Interviewer: The target is a bacterial GIY-YIG domain-containing protein.

Target sequence: MFYTCILETADNSYYIGSTVNLKDRLKRHQNGQIRYTKSRLPVILVYKEPYNTRAEAVRREKQLKSWKDRAMLESLINTFDGPIV

Starting minibinder: QEQEEELSYEELKRKLEELIKKTPKKTVRKDALEMLKEGSFSKKQLRRLIRMFKRNNAYYAANGYKPAAEEEEEEQ

The predicted pose of the binder on its target:
């Protein structure tokens, strides 16, 4: 199972990424191994979407990044169970 | 913020856990509790997490918790 995810950083920015292992990816962020978030630690997971293939997860990641619109991302995050799962 | 600097490590961790438990989004709450349990955070990082969850909880309260899940709960 692959995931597209949104992380919130300590300085209130959003990081959009994709991965096959969310727990490992979050650990890598918290350990300072990802340049973009290293100066903005800690991070928290605020959104995830599952996909059957890496290509689908990456395509969604690029789509979310293309929005360049915080309000659209927040709207997505708010509808995600985010909802209660 | 100055109050969090006066707290001990264990007091910060307890305060953060309480804030996470109040987070209305179940998945965020679950993942954050696991992160806190498994992670090794400094006091500075705990204070930052406290600020993040305080802000997020205030945001959710101001928006009335109207994500799709809130609407589903009204069914019950």
């Amino acid at each position: 199972m692959f995931y597209t995810c949104i992380l919130e950083t300590a300085d209130n920015s959003y990081y959009i990424g994709s991965t096959v292992n969310l727990k490992d990816r979050l650990k890598r962020h918290q350990n300072g191994q990802i340049r973009y978030t290293k100066s903005r630690l800690p991070v928290i997971l605020v959104y995830k979407e599952p996909y059957n293939t890496r290509a689908e997860a990456v395509r969604r990641e690029k789509q979310l990044k293309s929005w360049k619109d915080r309000a659209m991302l927040e709207s997505l995050i708010n509808t995600f169970d985010g909802p209660i799962v | 913020q100055e109050q969090e600097e006066e707290l001990s490590y264990e007091e910060l961790k307890r305060k953060l856990e309480e804030l996470i438990k109040k987070t209305p989004k179940k998945t965020v709450r679950k993942d954050a509790l696991e992160m806190l349990k498994e992670g090794s955070f400094s006091k500075k990082q705990l204070r930052r997490l406290i600020r993040m969850f305080k802000r997020n909880n205030a945001y959710y309260a101001a928006n009335g918790y109207k994500p799709a899940a809130e609407e589903e709960e009204e069914e019950q």

Designer: All structures and binding effects here are computed predictions, not experimental measurements.

Interviewer: The first mutant has arginine in place of the binder's Asn56 and methionine in place of Tyr59. The old residues hydrogen-bond to target Glu8 and Asn78, respectively.

Designer: It is predicted to bind better and becomes the template. In a shifted pose, Arg56 forms salt bridges with target Glu8 and Glu74 and a hydrogen bond with Tyr14, while Met59 rests against Glu74. A positive charge plausibly suits this acidic patch, though either swap could contribute.

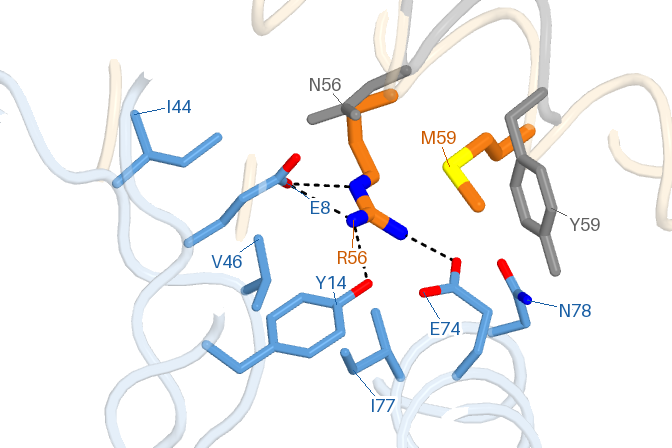
Arg56 and Met59 near target Glu8, Tyr14, Glu74 and Asn78, with old side chains gray, new ones orange and target residues blue. Throughout, dashed lines are the polar contacts of just the one model drawn; the description keeps to bonds found in a majority of the models.

Interviewer: What about isoleucine in place of Met35, which grazes target Gln30, Val43 and Ile44?

Designer: Predicted binding is weaker, so methionine stays. The binder moves, bringing Ile35 against target Ile84 and Val85 and giving up contacts with Lys23, Leu45 and Val46. A branched side chain may fit the original arrangement less well than a flexible one.

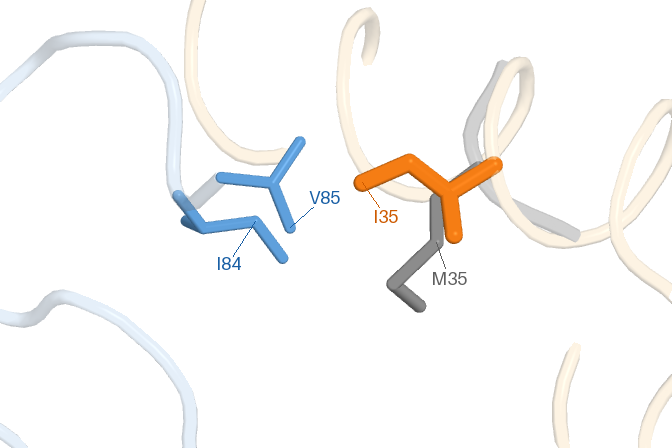
The Met35-to-isoleucine swap near target Ile84 and Val85, with the old binder overlaid on the new pose.

Interviewer: Next, arginine replaces Glu38, and glutamine replaces both Met52 and Arg55. Glu38 pairs with target Lys23 and Lys27, Met52 covers Thr9, Ala10 and Pro42 through Ile44, and Arg55 pairs with Glu8 and touches Asn12.

Designer: This mutant is far less likely to bind, by the model, and is dropped. No reliable placement emerges. Reversing a charge beside lysines, making a greasy contact polar and removing a salt bridge could each hurt.

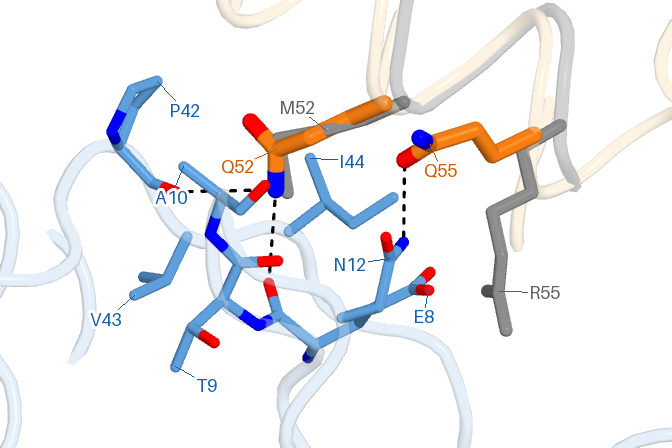
Glutamine at binder positions 52 and 55 near target Glu8, Ala10, Asn12 and Ile44.

Interviewer: And leucine alone in place of Met52, on that same patch?

Designer: Predicted binding is about unchanged, and the template keeps methionine. Leu52 contacts target Glu8 and Ile44, while the binder's salt bridges from Glu38 to Lys27 and Arg55 to Glu8 disappear. Another hydrophobic side chain apparently serves here.

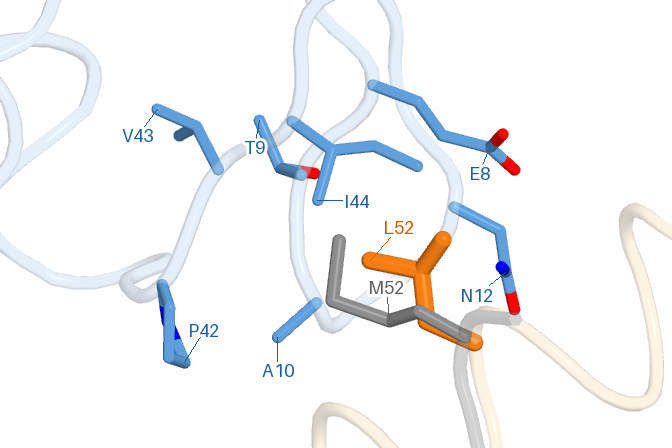
The Met52-to-leucine swap near target Glu8, Pro42 and Ile44.

Interviewer: Now take lysine in place of Thr27, tyrosine in place of Arg48 and serine in place of Arg55. Thr27 hydrogen-bonds to target Asp81, Arg48 touches Ala10 and Pro42 and bonds to Leu41's backbone, and Arg55 pairs with Glu8.

Designer: The combination is predicted to bind much worse and is set aside. Lys27 retains only the backbone hydrogen bond to target Asp81, Tyr48 keeps the packing without the bond to Leu41, and Ser55 has no lasting contact. The lost polar interactions may add up.

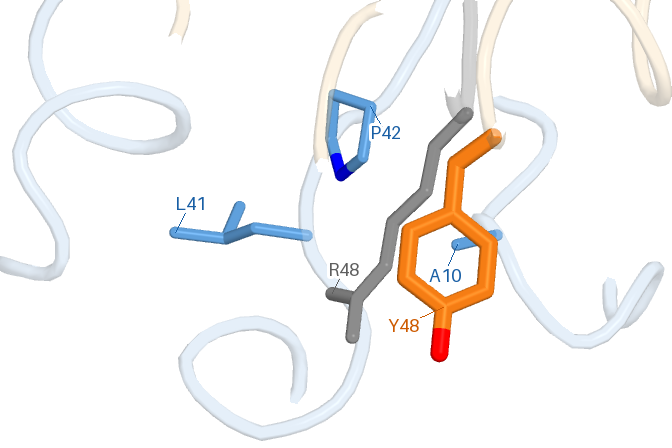
The Arg48-to-tyrosine swap near target Ala10, Leu41 and Pro42.

Interviewer: What about glutamate in place of Asp31, asparagine in place of Arg55 and arginine in place of Tyr65? Asp31 touches target Leu45 and pairs with Lys48, Arg55 pairs with Glu8, and Tyr65 bonds to Asn78's backbone.

Designer: Predicted binding holds roughly level, so the template stands. Glu31 still meets target Leu45, but Asn55 only brushes Glu8 and Asn12, and Arg65 skims Thr79 through Asp81. The lost bonds appear dispensable in this combination, unless the swaps offset one another.

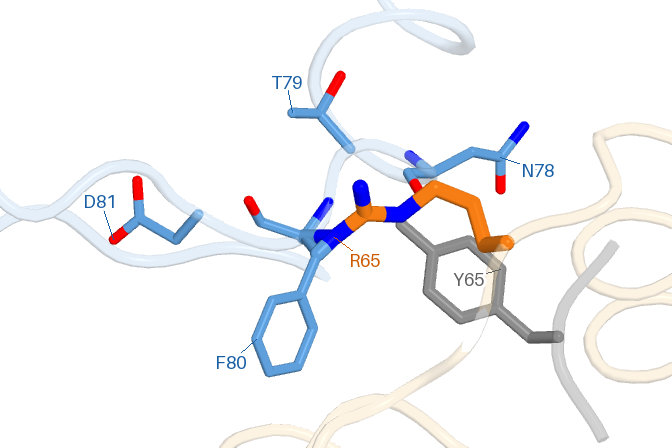
The Tyr65-to-arginine swap near target Asn78, Thr79, Phe80 and Asp81.

Interviewer: Suppose serine goes in place of Asp31, the residue touching target Leu45 and Lys48.

Designer: Predicted binding is stronger, and Ser31 joins the template. It keeps the contact with target Leu45 and gives up the salt bridge. The contacts don't explain the gain, though a small neutral group may sit more comfortably beside leucine than a charged one.

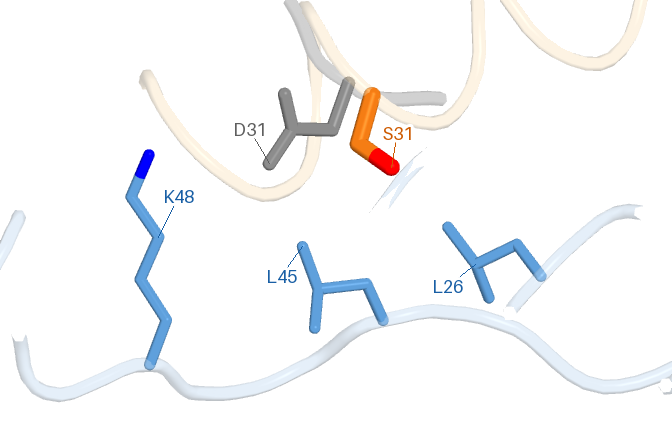
The Asp31-to-serine swap near target Leu26, Leu45 and Lys48.

Interviewer: How does leucine fare in place of Phe41, a binder loop residue lying against target Gln30?

Designer: It is predicted to bind worse, so phenylalanine remains. Leu41 makes no persistent contact with the target. The larger, flat ring is probably what reaches the glutamine.

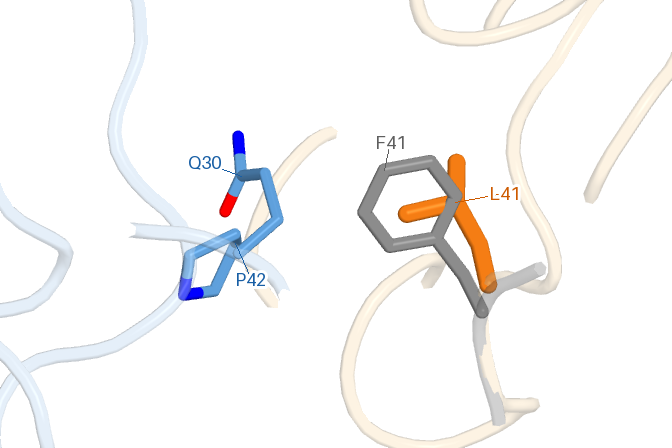
The Phe41-to-leucine swap near target Gln30 and Pro42.

Interviewer: Consider tyrosine in place of Lys25, lysine in place of Thr27 and methionine in place of Arg56. Lys25 bonds to the target backbone at Ile77, Asn78 and Phe80, Thr27 to Asp81, and Arg56 to Glu8 and Tyr14.

Designer: Binding is far less likely, by the model, and none of these is kept. The binder finds no dependable position. Polar anchors in separate regions change together, so no single swap can be blamed.

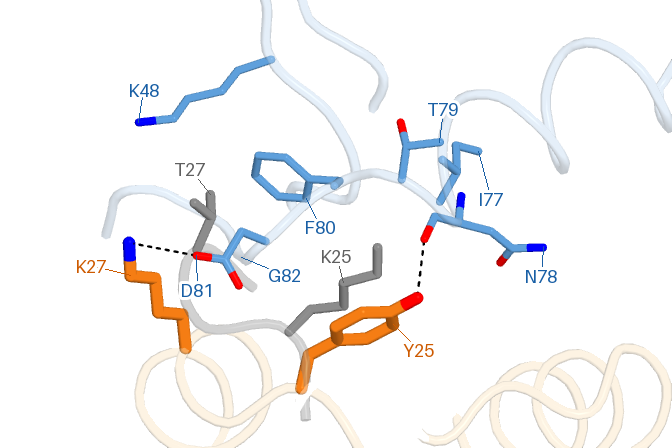
Binder Tyr25 and Lys27 near target Lys48 and the stretch from Ile77 to Gly82.

Interviewer: Then comes arginine in place of Lys22, methionine in place of Lys25 and tryptophan in place of Tyr65. Lys22 has no regular partner, Lys25 makes those backbone bonds, and Tyr65 bonds to target Asn78's backbone.

Designer: This one is predicted to bind better, and all three swaps enter the template. Arg22 stays free, Met25 lies against target Asn78, Phe80 and Asp81, and Trp65 preserves the backbone bond. Elsewhere, binder Met35 meets Ile44, and Arg56 and Met59 engage Asn78. Better packing around that asparagine may be responsible, but the credit can't be divided.

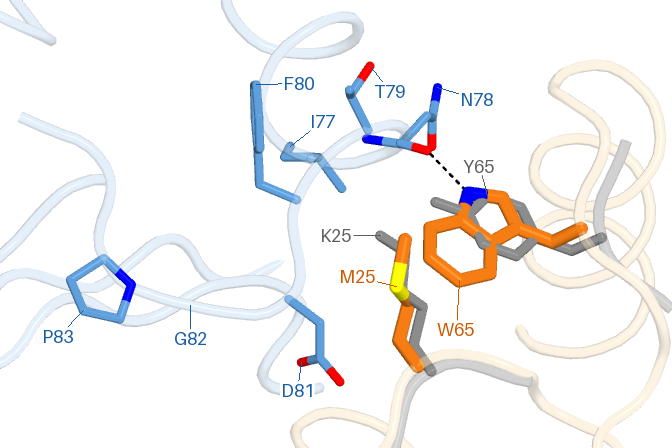
Binder Met25 and Trp65 near target Asn78, Phe80 and Asp81.

Interviewer: What of glycine in place of Gln45 and threonine in place of Arg55? Gln45 touches target Pro42, and Arg55 now pairs with Glu8 and Glu74, close to Asn12 and the like-charged Arg70.

Designer: Predicted binding is much weaker, and both are discarded. Gly45 loses contact, Thr55 hardly reaches target Asn12, and the pose shifts, pulling binder Met25 off Phe80 and Asp81. Glycine may loosen the helix, and the lost salt bridges may matter, although asparagine at 55 is tolerated in an earlier combination.

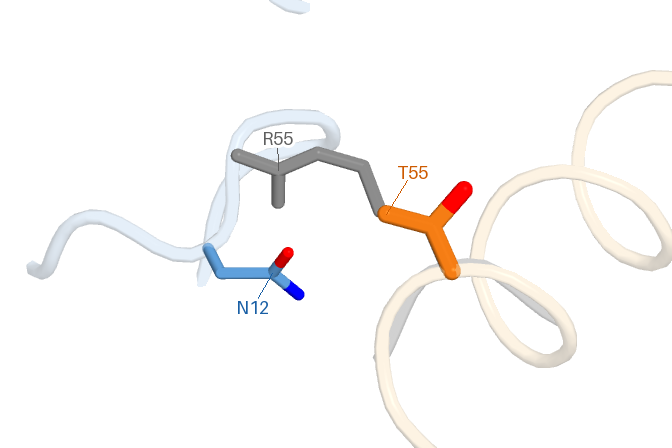
The Arg55-to-threonine swap near target Asn12, with the old binder overlaid on the new pose.

Interviewer: Take alanine in place of Arg56, which pairs with target Glu8 and hydrogen-bonds to Tyr14 and Asn78.

Designer: The mutant is predicted to bind far worse, so arginine stays. The model cannot place the binder with any certainty. Alanine offers neither reach nor polar groups, and this lone swap suggests that Arg56 is a central anchor.

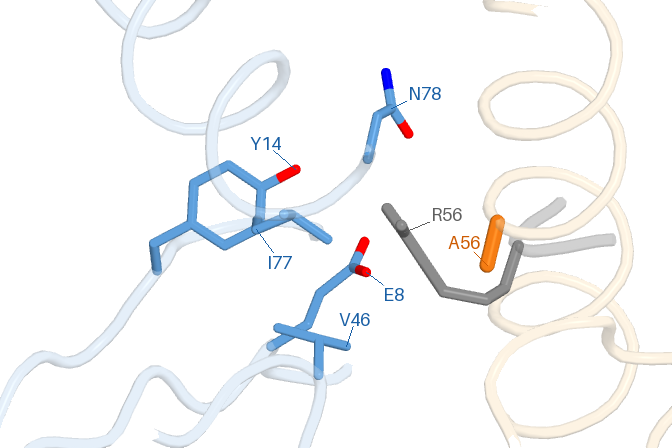
The Arg56-to-alanine swap near target Glu8, Tyr14 and Asn78.

Interviewer: And glutamine in place of Met25, aspartate in place of Arg48 and phenylalanine in place of Arg56? Met25 lies along target Asn78, Phe80 and Asp81, Arg48 holds Leu41 and Pro42, and Arg56 makes the bonds just described.

Designer: It is less likely to bind, by the model, and the template is unchanged. Gln25 bonds to target Phe80's backbone, Asp48 touches Ala10 and Pro42, and Phe56 nestles against Glu8, Ile44 and Val46. The ring may fill space that alanine cannot without replacing arginine's bonds, though the other swaps cloud that reading.

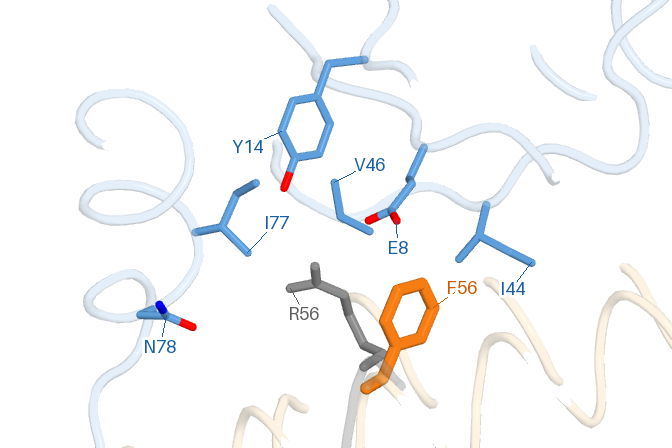
The Arg56-to-phenylalanine swap near target Glu8, Tyr14, Ile44 and Val46.

Interviewer: What happens with phenylalanine in place of Tyr60, which leans on target Asn78?

Designer: Predicted binding weakens, and tyrosine is retained. Phe60 still touches target Asn78, but binder Arg56 loses its bonds to Glu8 and Asn78, and Met59 leaves Glu74. The hydroxyl may help position these neighbours, though it shows no hydrogen bond to the target itself.

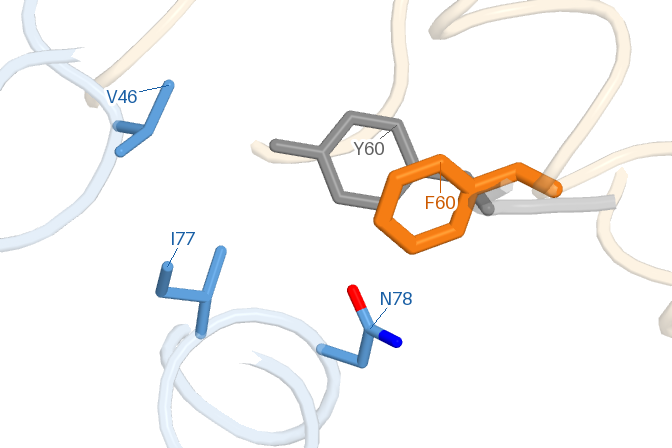
The Tyr60-to-phenylalanine swap near target Val46, Ile77 and Asn78.

Interviewer: How about lysine in place of Trp65, which bonds to target Asn78's backbone?

Designer: That is predicted to bind much worse, so tryptophan stays. Lys65 has no stable partner, and binder Arg56 and Asn63 lose hold of target Asn78. A ring that donates a hydrogen bond may steady this region. Arginine is tolerated here in an earlier combination, perhaps because it too has a flat donor group.

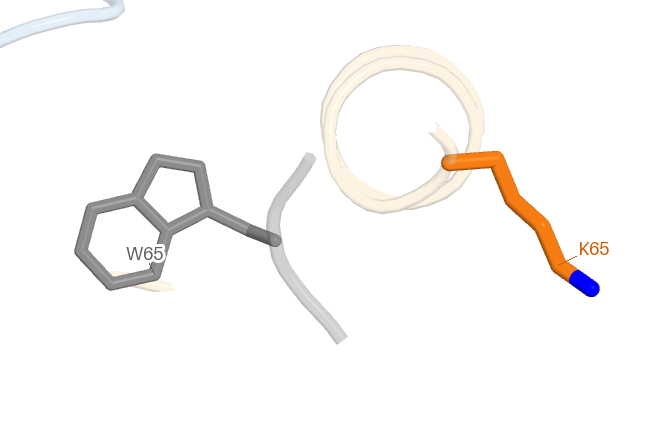
The Trp65-to-lysine swap, with the old binder overlaid on the new pose and no target residue near enough to draw.

Interviewer: And arginine in place of Tyr60, again the residue against target Asn78?

Designer: Predicted binding is far weaker, and the swap is not kept. Arg60 only grazes target Ile77 and Asn78, while binder Met25 loses Asn78 and Phe80, and Met35 loses Ile44. Given the milder loss with phenylalanine, both ring and hydroxyl seem to count.

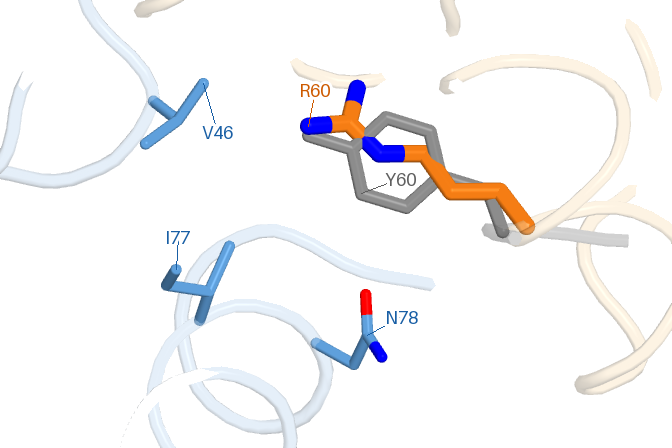
The Tyr60-to-arginine swap near target Val46, Ile77 and Asn78.

Interviewer: What about lysine in place of Arg51, which has no consistent contact with the target?

Designer: Predicted binding is essentially the same, so the template keeps arginine. Lys51 also stays clear of the target, as might be expected of a conservative swap outside the interface.

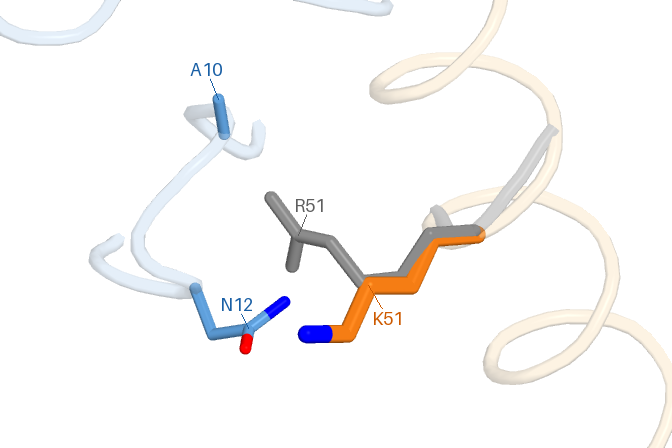
The Arg51-to-lysine swap near target Ala10 and Asn12.

Interviewer: Which design comes out best overall?

Designer: The template carrying Arg22, Met25, Ser31, Arg56, Met59 and Trp65. It is predicted to bind far better than the start, with a confidently modelled interface.

Final sequence: QEQEEELSYEELKRKLEELIKRTPMKTVRKSALEMLKEGSFSKKQLRRLIRMFKRRNAMYAANGWKPAAEEEEEEQ

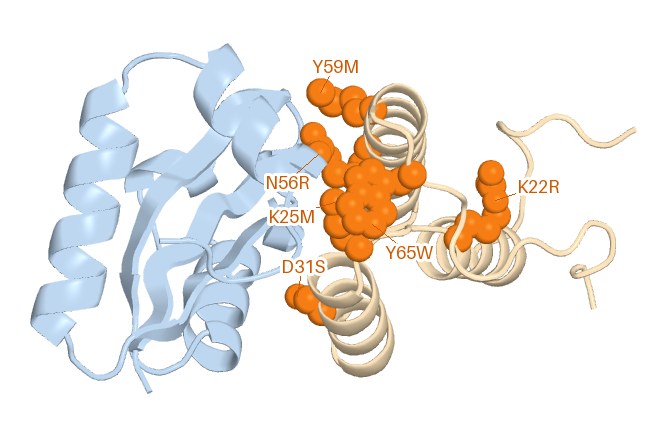
The final complex, with the target pale blue, the binder pale orange and side chains that differ from the start as orange spheres.

Interviewer: So what does this target want from a binder?

Designer: The predictions favor arginine at binder position 56, reaching target Glu8, Tyr14 and Asn78. Around Asn78, they favor tyrosine at 60 and an aromatic hydrogen-bond donor at 65. Methionines at 25 and 59 fit there too, though both arrive with other swaps.

Along the target's Pro42 to Leu45, they favor methionine at binder position 35, methionine or leucine at 52, and a small neutral serine at 31. Phenylalanine at 41 suits target Gln30. On less direct evidence, they favor keeping binder Thr27 at target Asp81, Glu38 at Lys23, Arg48 at Leu41 and Arg55 at the acidic patch.

They disfavor alanine at binder position 56, phenylalanine or arginine at 60, lysine at 65, isoleucine at 35, leucine at 41, and removing several polar anchors at once.